# A nanobody against the terminal loops of a Rieske domain-containing protein

A proline near the N-terminus of this Rieske domain-containing protein sits at the heart of the site, where the opening loop runs beside a proline-rich C-terminal stretch. The effects described here, structures and outcomes alike, were computed and remain unverified by experiment.

Target sequence: MDTAAGLPFETGVRPEDCQERGHHPLRTPWGEYALHAHAGRFVAAPAWCPHMRGPLWEGTRHEDELACPWHGWRYSLEDGHCTWTPDEEEGHECEALALLQVVTGPEGTLQILPPATGP

Starting nanobody: QVQLVETGGGLVQAGGSLRLSCAASGNTLSNYNVGWFRQAPGKQRELVAAIQSDGGTDYADSVKGRFTISRDNTKGSVYLQMNSLKPEDTAVYYCAAFQFVGVTTVEYYWGRGTQVTVSS

Folding the sequences together gives this model.
Amino acid sequence: MDTAAGLPFETGVRPEDCQERGHHPLRTPWGEYALHAHAGRFVAAPAWCPHMRGPLWEGTRHEDELACPWHGWRYSLEDGHCTWTPDEEEGHECEALALLQVVTGPEGTLQILPPATGP
Amino acid sequence: QVQLVETGGGLVQAGGSLRLSCAASGNTLSNYNVGWFRQAPGKQRELVAAIQSDGGTDYADSVKGRFTISRDNTKGSVYLQMNSLKPEDTAVYYCAAFQFVGVTTVEYYWGRGTQVTVSS
Repeated sequence: MDTAAGLPFETGVRPEDCQERGHHPLRTPWGEYALHAHAGRFVAAPAWCPHMRGPLWEGTRHEDELACPWHGWRYSLEDGHCTWTPDEEEGHECEALALLQVVTGPEGTLQILPPATGP
Repeated sequence: QVQLVETGGGLVQAGGSLRLSCAASGNTLSNYNVGWFRQAPGKQRELVAAIQSDGGTDYADSVKGRFTISRDNTKGSVYLQMNSLKPEDTAVYYCAAFQFVGVTTVEYYWGRGTQVTVSS
């Protein structure tokens, strides 16, 4: 189905299935996303690292940060900003992750909310 | 708070039609993106049709050509016209309404559902 981009996306994933690393990428109207536990809730982060499209969804957790397994770039799960890059990447812009909010739906499975529309 | 009420469900013969309505108690759906979802026993809830606040529509492949979502912004209601019904359309149908009211603040409401049963 071409889903309407203005409604929450039903993932079918239960919260208990997301408490460990390694949730599979989900195709959403806004791109491929993976779910991560954060601050007692969940957040959706792009499945692929903005740097070189490494599999961020397989990345390691360091408290509130997610590290891409390819080059170790780290991102905050609070707001998506890039928190660390290797010294070898001097001069490269580190693009922040476009995080999406997650809520628990009426069936107890997780839903990804659409991106905010402004500004 | 907004509460959504679905009406129009019931028992119908295969090939028949039903029209579902979704209305908000004490408010209007005019500014919301609204979706109709359905859930058959033992299956995941699925989106079947959606209408954006600007009027854009979308449909699941399984219902294209048979179902039509519409809105009446004067009444503040959203409808699902279901034609050429099949037994596999049997499910509880729910409406949901969504909008941003701030940068990170959302309104997101569900109805209680209405049963649609299509007999062969």

Numbering is sequential along each chain, without an antibody scheme. Initially, the binder's CDR3 covered target P8 and L113 through A116, its N33 hydrogen-bonded to the backbone of target G6, and its framework Q39 and R45 engaged target E107. Each trial changed the binder and was compared with the reference, the best design up to then.

## CDR3 and the prolines

Trial 1 combined F100I and Y108D. F100 had lain against target P114, P115 and A116, while Y108 touched target P8 and V103 and hydrogen-bonded to Q111. The pair came out far behind in the prediction. The nanobody had no reliable placement, plausibly because two rings had left a largely nonpolar surface.

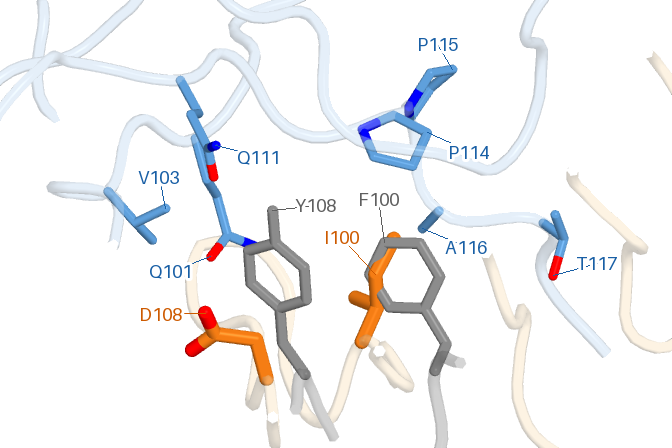
F100I and Y108D near target V103, Q111 and P114 through A116, with old side chains gray, new ones orange and target residues blue. Throughout, dashed lines are the polar contacts of just the one model drawn; the text follows the consensus of the predictions, so the two can differ.

Trial 2 made F98L, replacing a ring that rested on target P8, L113 and P114. Predicted affinity was higher, and this became the reference. Leucine kept both prolines and let go of L113, suggesting that a smaller hydrophobic side chain fitted between them more comfortably.

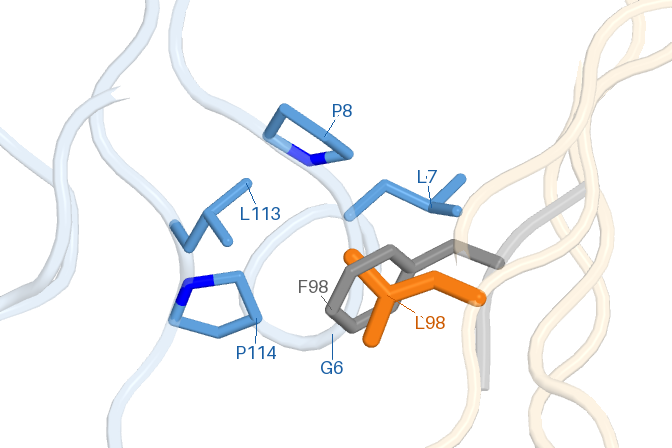
F98L beside target P8, L113 and P114.

Trial 3 tested F100T, again at the ring covering target P114 through A116. It fell far behind in the prediction, with no dependable pose. Aromatic faces stack well on proline rings, and a short, polar threonine probably could not supply that cover.

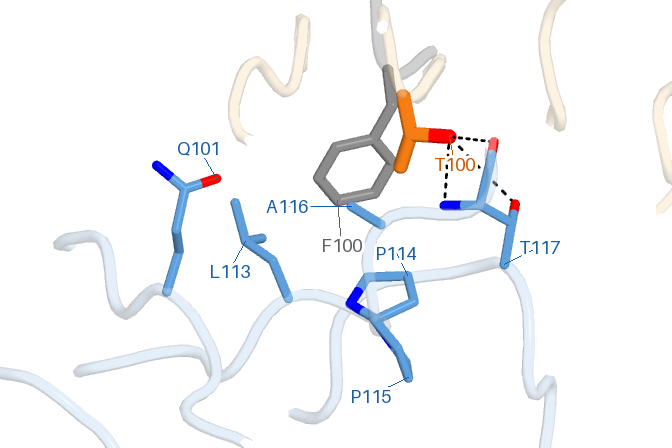
F100T beside target P114, P115 and A116.

## CDR2 and CDR3

Trial 4 paired T57R, at a position without lasting target contact, with L98H, at the leucine touching target P8 and P114. Predicted affinity was much lower, and the binding mode was unresolved. A polar imidazole may have suited the prolines poorly, although the arginine could also have contributed.

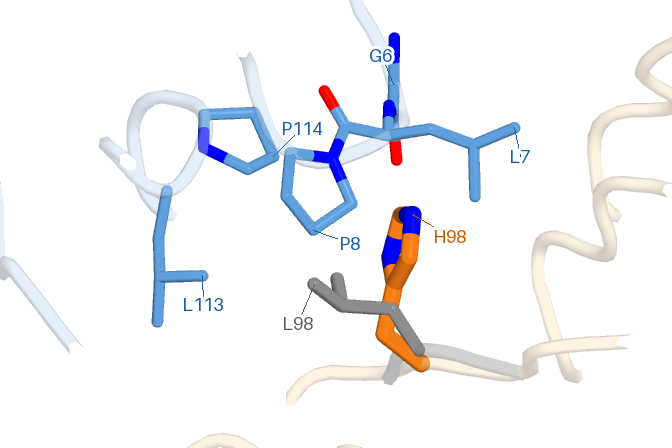
L98H laid onto the reference pose, near target P8 and P114.

Trial 5 brought T57G, D58G and Y108R. T57 had no persistent partner, D58 leaned on target M1, and Y108 now met target P8 and L113 while bonding to Q111. The prediction put this variant far behind and could not place it securely. Adjacent glycines may have loosened CDR2, and arginine brought charge to a nonpolar patch.

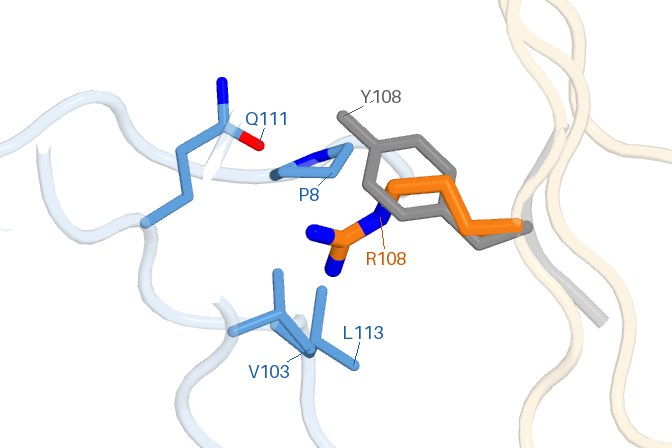
Y108R laid onto the reference pose, near target P8, Q111 and L113.

In trial 6, D58K, L98Y and F100L altered the residues touching, respectively, target M1, the P8 and P114 pair, and P114 through A116. Modelled affinity dropped steeply, leaving no trustworthy pose. Crowding at 98 or thinner cover at 100 could explain it, but neither was separable from the charge reversal at 58.

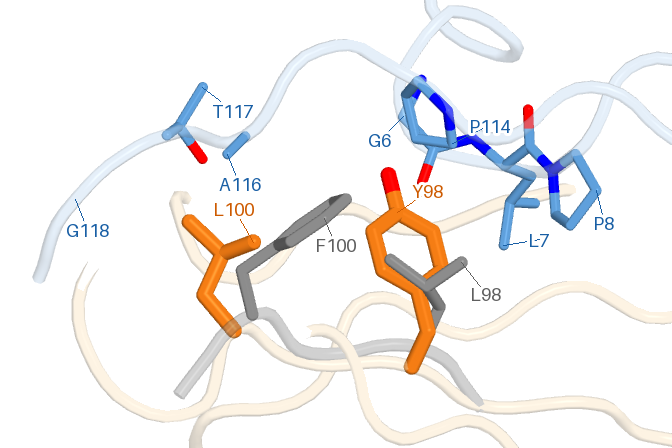
F100L and L98Y laid onto the reference pose, near target P8, P114 and A116.

Trial 7 combined L98G, F100L and Y108S, at the side chains covering target P8, L113 through A116 and Q111. This too came out far behind in the prediction. No convincing complex emerged, probably because shrinking all three removed much of CDR3's hydrophobic surface.

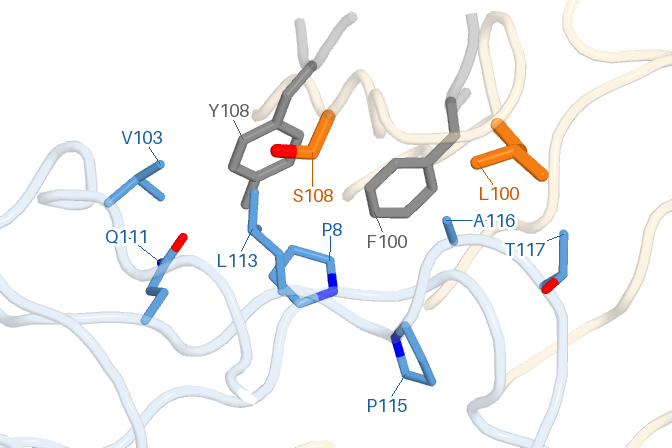
F100L and Y108S near target P8, L113, P115 and A116.

## The N-terminal loop and the flank of CDR3

Trial 8 made V34D, G35A and D58N. V34 and G35 had only grazed target L7, and D58 contacted target M1. Predicted affinity was far lower, with the placement uncertain. Such light contacts did not explain the loss, though position 34 usually points into a nanobody's core, where aspartate could be disruptive.

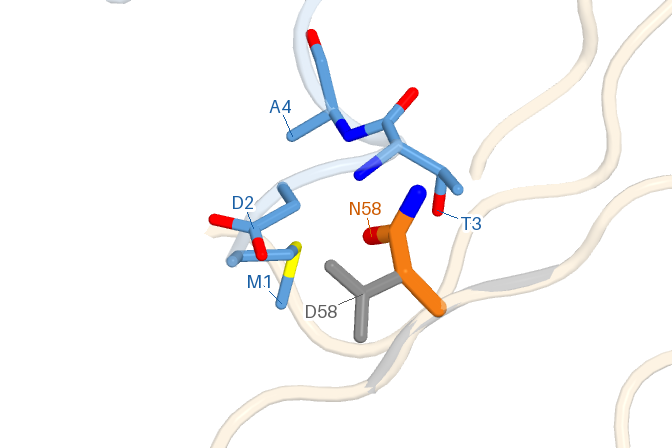
D58N laid onto the reference pose, near target M1 through A4.

Trial 9 joined G102P, at a glycine brushing target A116, to Y108W, at the tyrosine contacting target P8, L113 and Q111. The prediction left it well behind, without a settled pose. Proline may have constrained the loop, or tryptophan may have been too bulky.

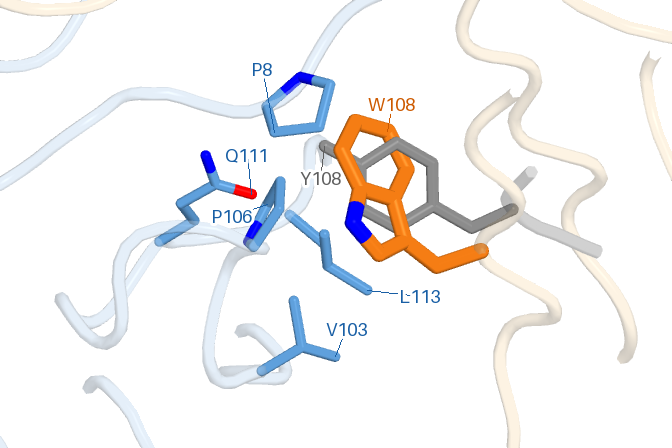
Y108W near target P8, Q111 and L113.

Trial 10 introduced D58S, V103S and Y108L. D58 had rested on target M1, the binder's V103 skimmed target Q101 and A116, and Y108 held target P8, L113 and Q111. The variant came out far ahead in the prediction, and all three changes entered the reference. L108 contacted only target P8, S58 brushed target D2 through A4, and S103 grazed target A116. Framework Q44 also gained contact with target E10, including a hydrogen bond to its backbone. The smaller side chains may have let the nanobody settle differently, but none could be credited alone. The bond to Q111 was apparently dispensable.

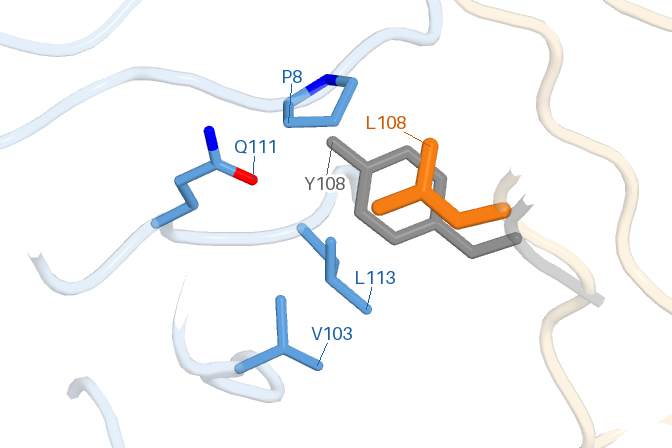
Y108L near target P8, V103, Q111 and L113.

Trial 11 made L98M, F100S and T104L. L98 had touched target P8 and P114, F100 covered target P114 through A116, and the backbone of T104 hydrogen-bonded to target Q101. Predicted affinity was lower. M98 kept both prolines and added target L7, but S100 merely brushed target A116 and L104 had no stable contact. Those losses probably outweighed anything methionine added.

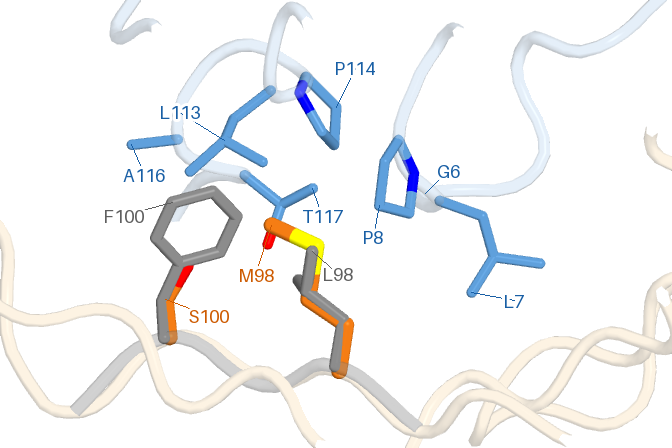
L98M and F100S near target L7, P8, P114 and A116.

Trial 12 paired V34R with Q52R, where valine had grazed target L7 and glutamine target A5 and G6. The pair came out ahead in the prediction and was carried into the reference. R52 lay more firmly against target A5, while R34 still only skimmed L7. Arginine's long aliphatic stem may have helped, as might positive charge near an acidic target, though neither residue formed a salt bridge.

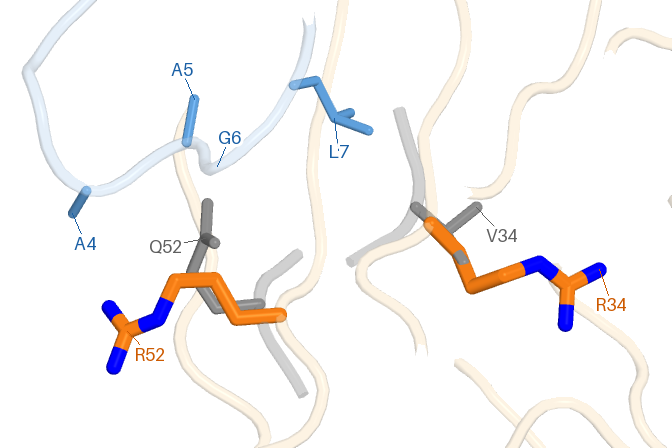
Q52R and V34R near target A4 through L7.

## Around the target's P8 and L113

Trial 13 combined S58L, S103L and L108Y. S58 had lightly met target D2 and A5, S103 had brushed target Q101 and A116, and L108 sat on target P8. Predicted affinity fell sharply. The pose shifted: L58 pressed on target D2 and A5, L103 only grazed target Q101, and Y108 lay on target V103 instead of P8. The added bulk may have displaced the nanobody.

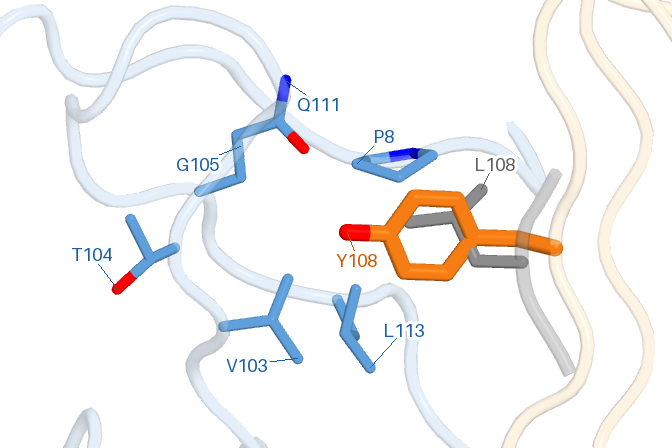
L108Y near target P8, V103 and Q111.

Trial 14 tried L108Y with S103N, again replacing the leucine on target P8 and the serine near target Q101 and A116. It finished far behind in the prediction, with no credible pose. The change shared with the previous trial cast suspicion on tyrosine, although earlier references had accommodated it and both trials also altered 103.

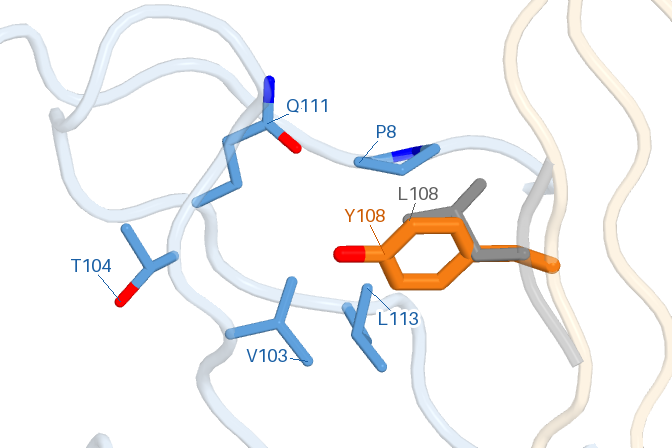
L108Y near target P8, Q111 and L113.

Trial 15 made N33Q, L98F and V106L. N33 had touched target G6 and bonded to its backbone, L98 met target P8 and P114, and V106 rested on target L113. Computed affinity was much lower, and the nanobody's position was indeterminate. Each change enlarged a side chain already in contact, so crowding was plausible. Only phenylalanine at 98 had been compared with leucine in isolation, and it had trailed then too.

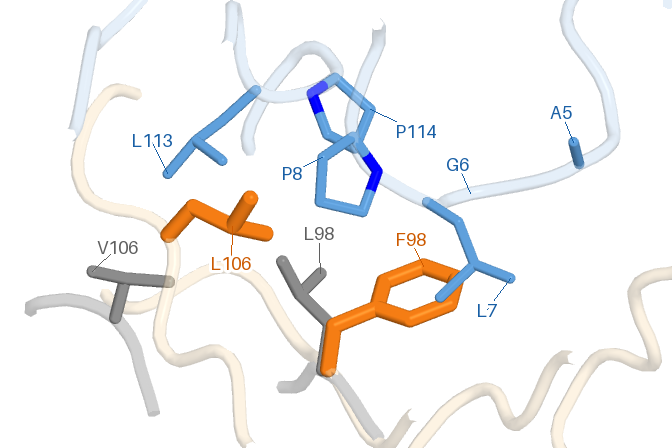
V106L and L98F laid onto the reference pose, near target P8, L113 and P114.

Trial 16 tested L108D alone, at the leucine against target P8. The prediction placed it far behind and offered no reliable complex. A carboxylate there would probably shed water without finding a compensating partner.

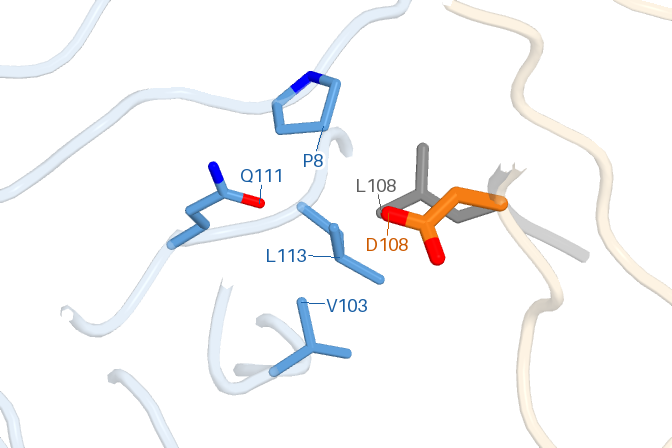
L108D laid onto the reference pose, near target P8 and L113.

## The whole interface

The best design came from trial 12 and carried V34R, Q52R, D58S, F98L, V103S and Y108L. Its predicted affinity was far higher than the starting nanobody's, and its interface was modelled with confidence.

Final nanobody: QVQLVETGGGLVQAGGSLRLSCAASGNTLSNYNRGWFRQAPGKQRELVAAIRSDGGTSYADSVKGRFTISRDNTKGSVYLQMNSLKPEDTAVYYCAALQFVGSTTVELYWGRGTQVTVSS

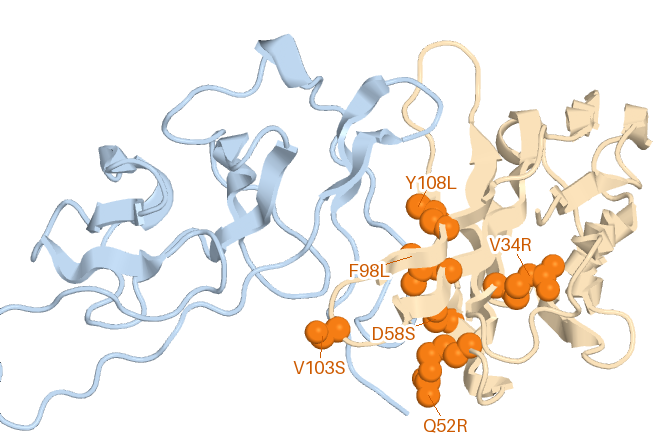
The final complex, with the target pale blue, the binder pale orange and side chains that differ from the start as orange spheres.

The predictions favored hydrophobic cover for the target's prolines: leucine at binder 98 against P8 and P114, leucine at 108 against P8, and phenylalanine at 100 along L113 through A116. Binder V106 covered target L113, W110 met target P106, and F37 and A50 lay against the target's N-terminal loop.

Polar anchors surrounded this core in the model, though none was tested alone: binder N33 and Q44 to the backbone of target G6 and E10, Q39 and R45 to target E107, and the T104 backbone to target Q101. Serines at binder 58 and 103 and arginines at 34 and 52 were favored only as parts of combinations.

The clearest things to avoid, according to the predictions, were threonine at binder 100, aspartate at 108 and, less severely, phenylalanine at 98. More tentatively, they argued against any loss of the ring at 100 and against bulk or charge beside the target's P8.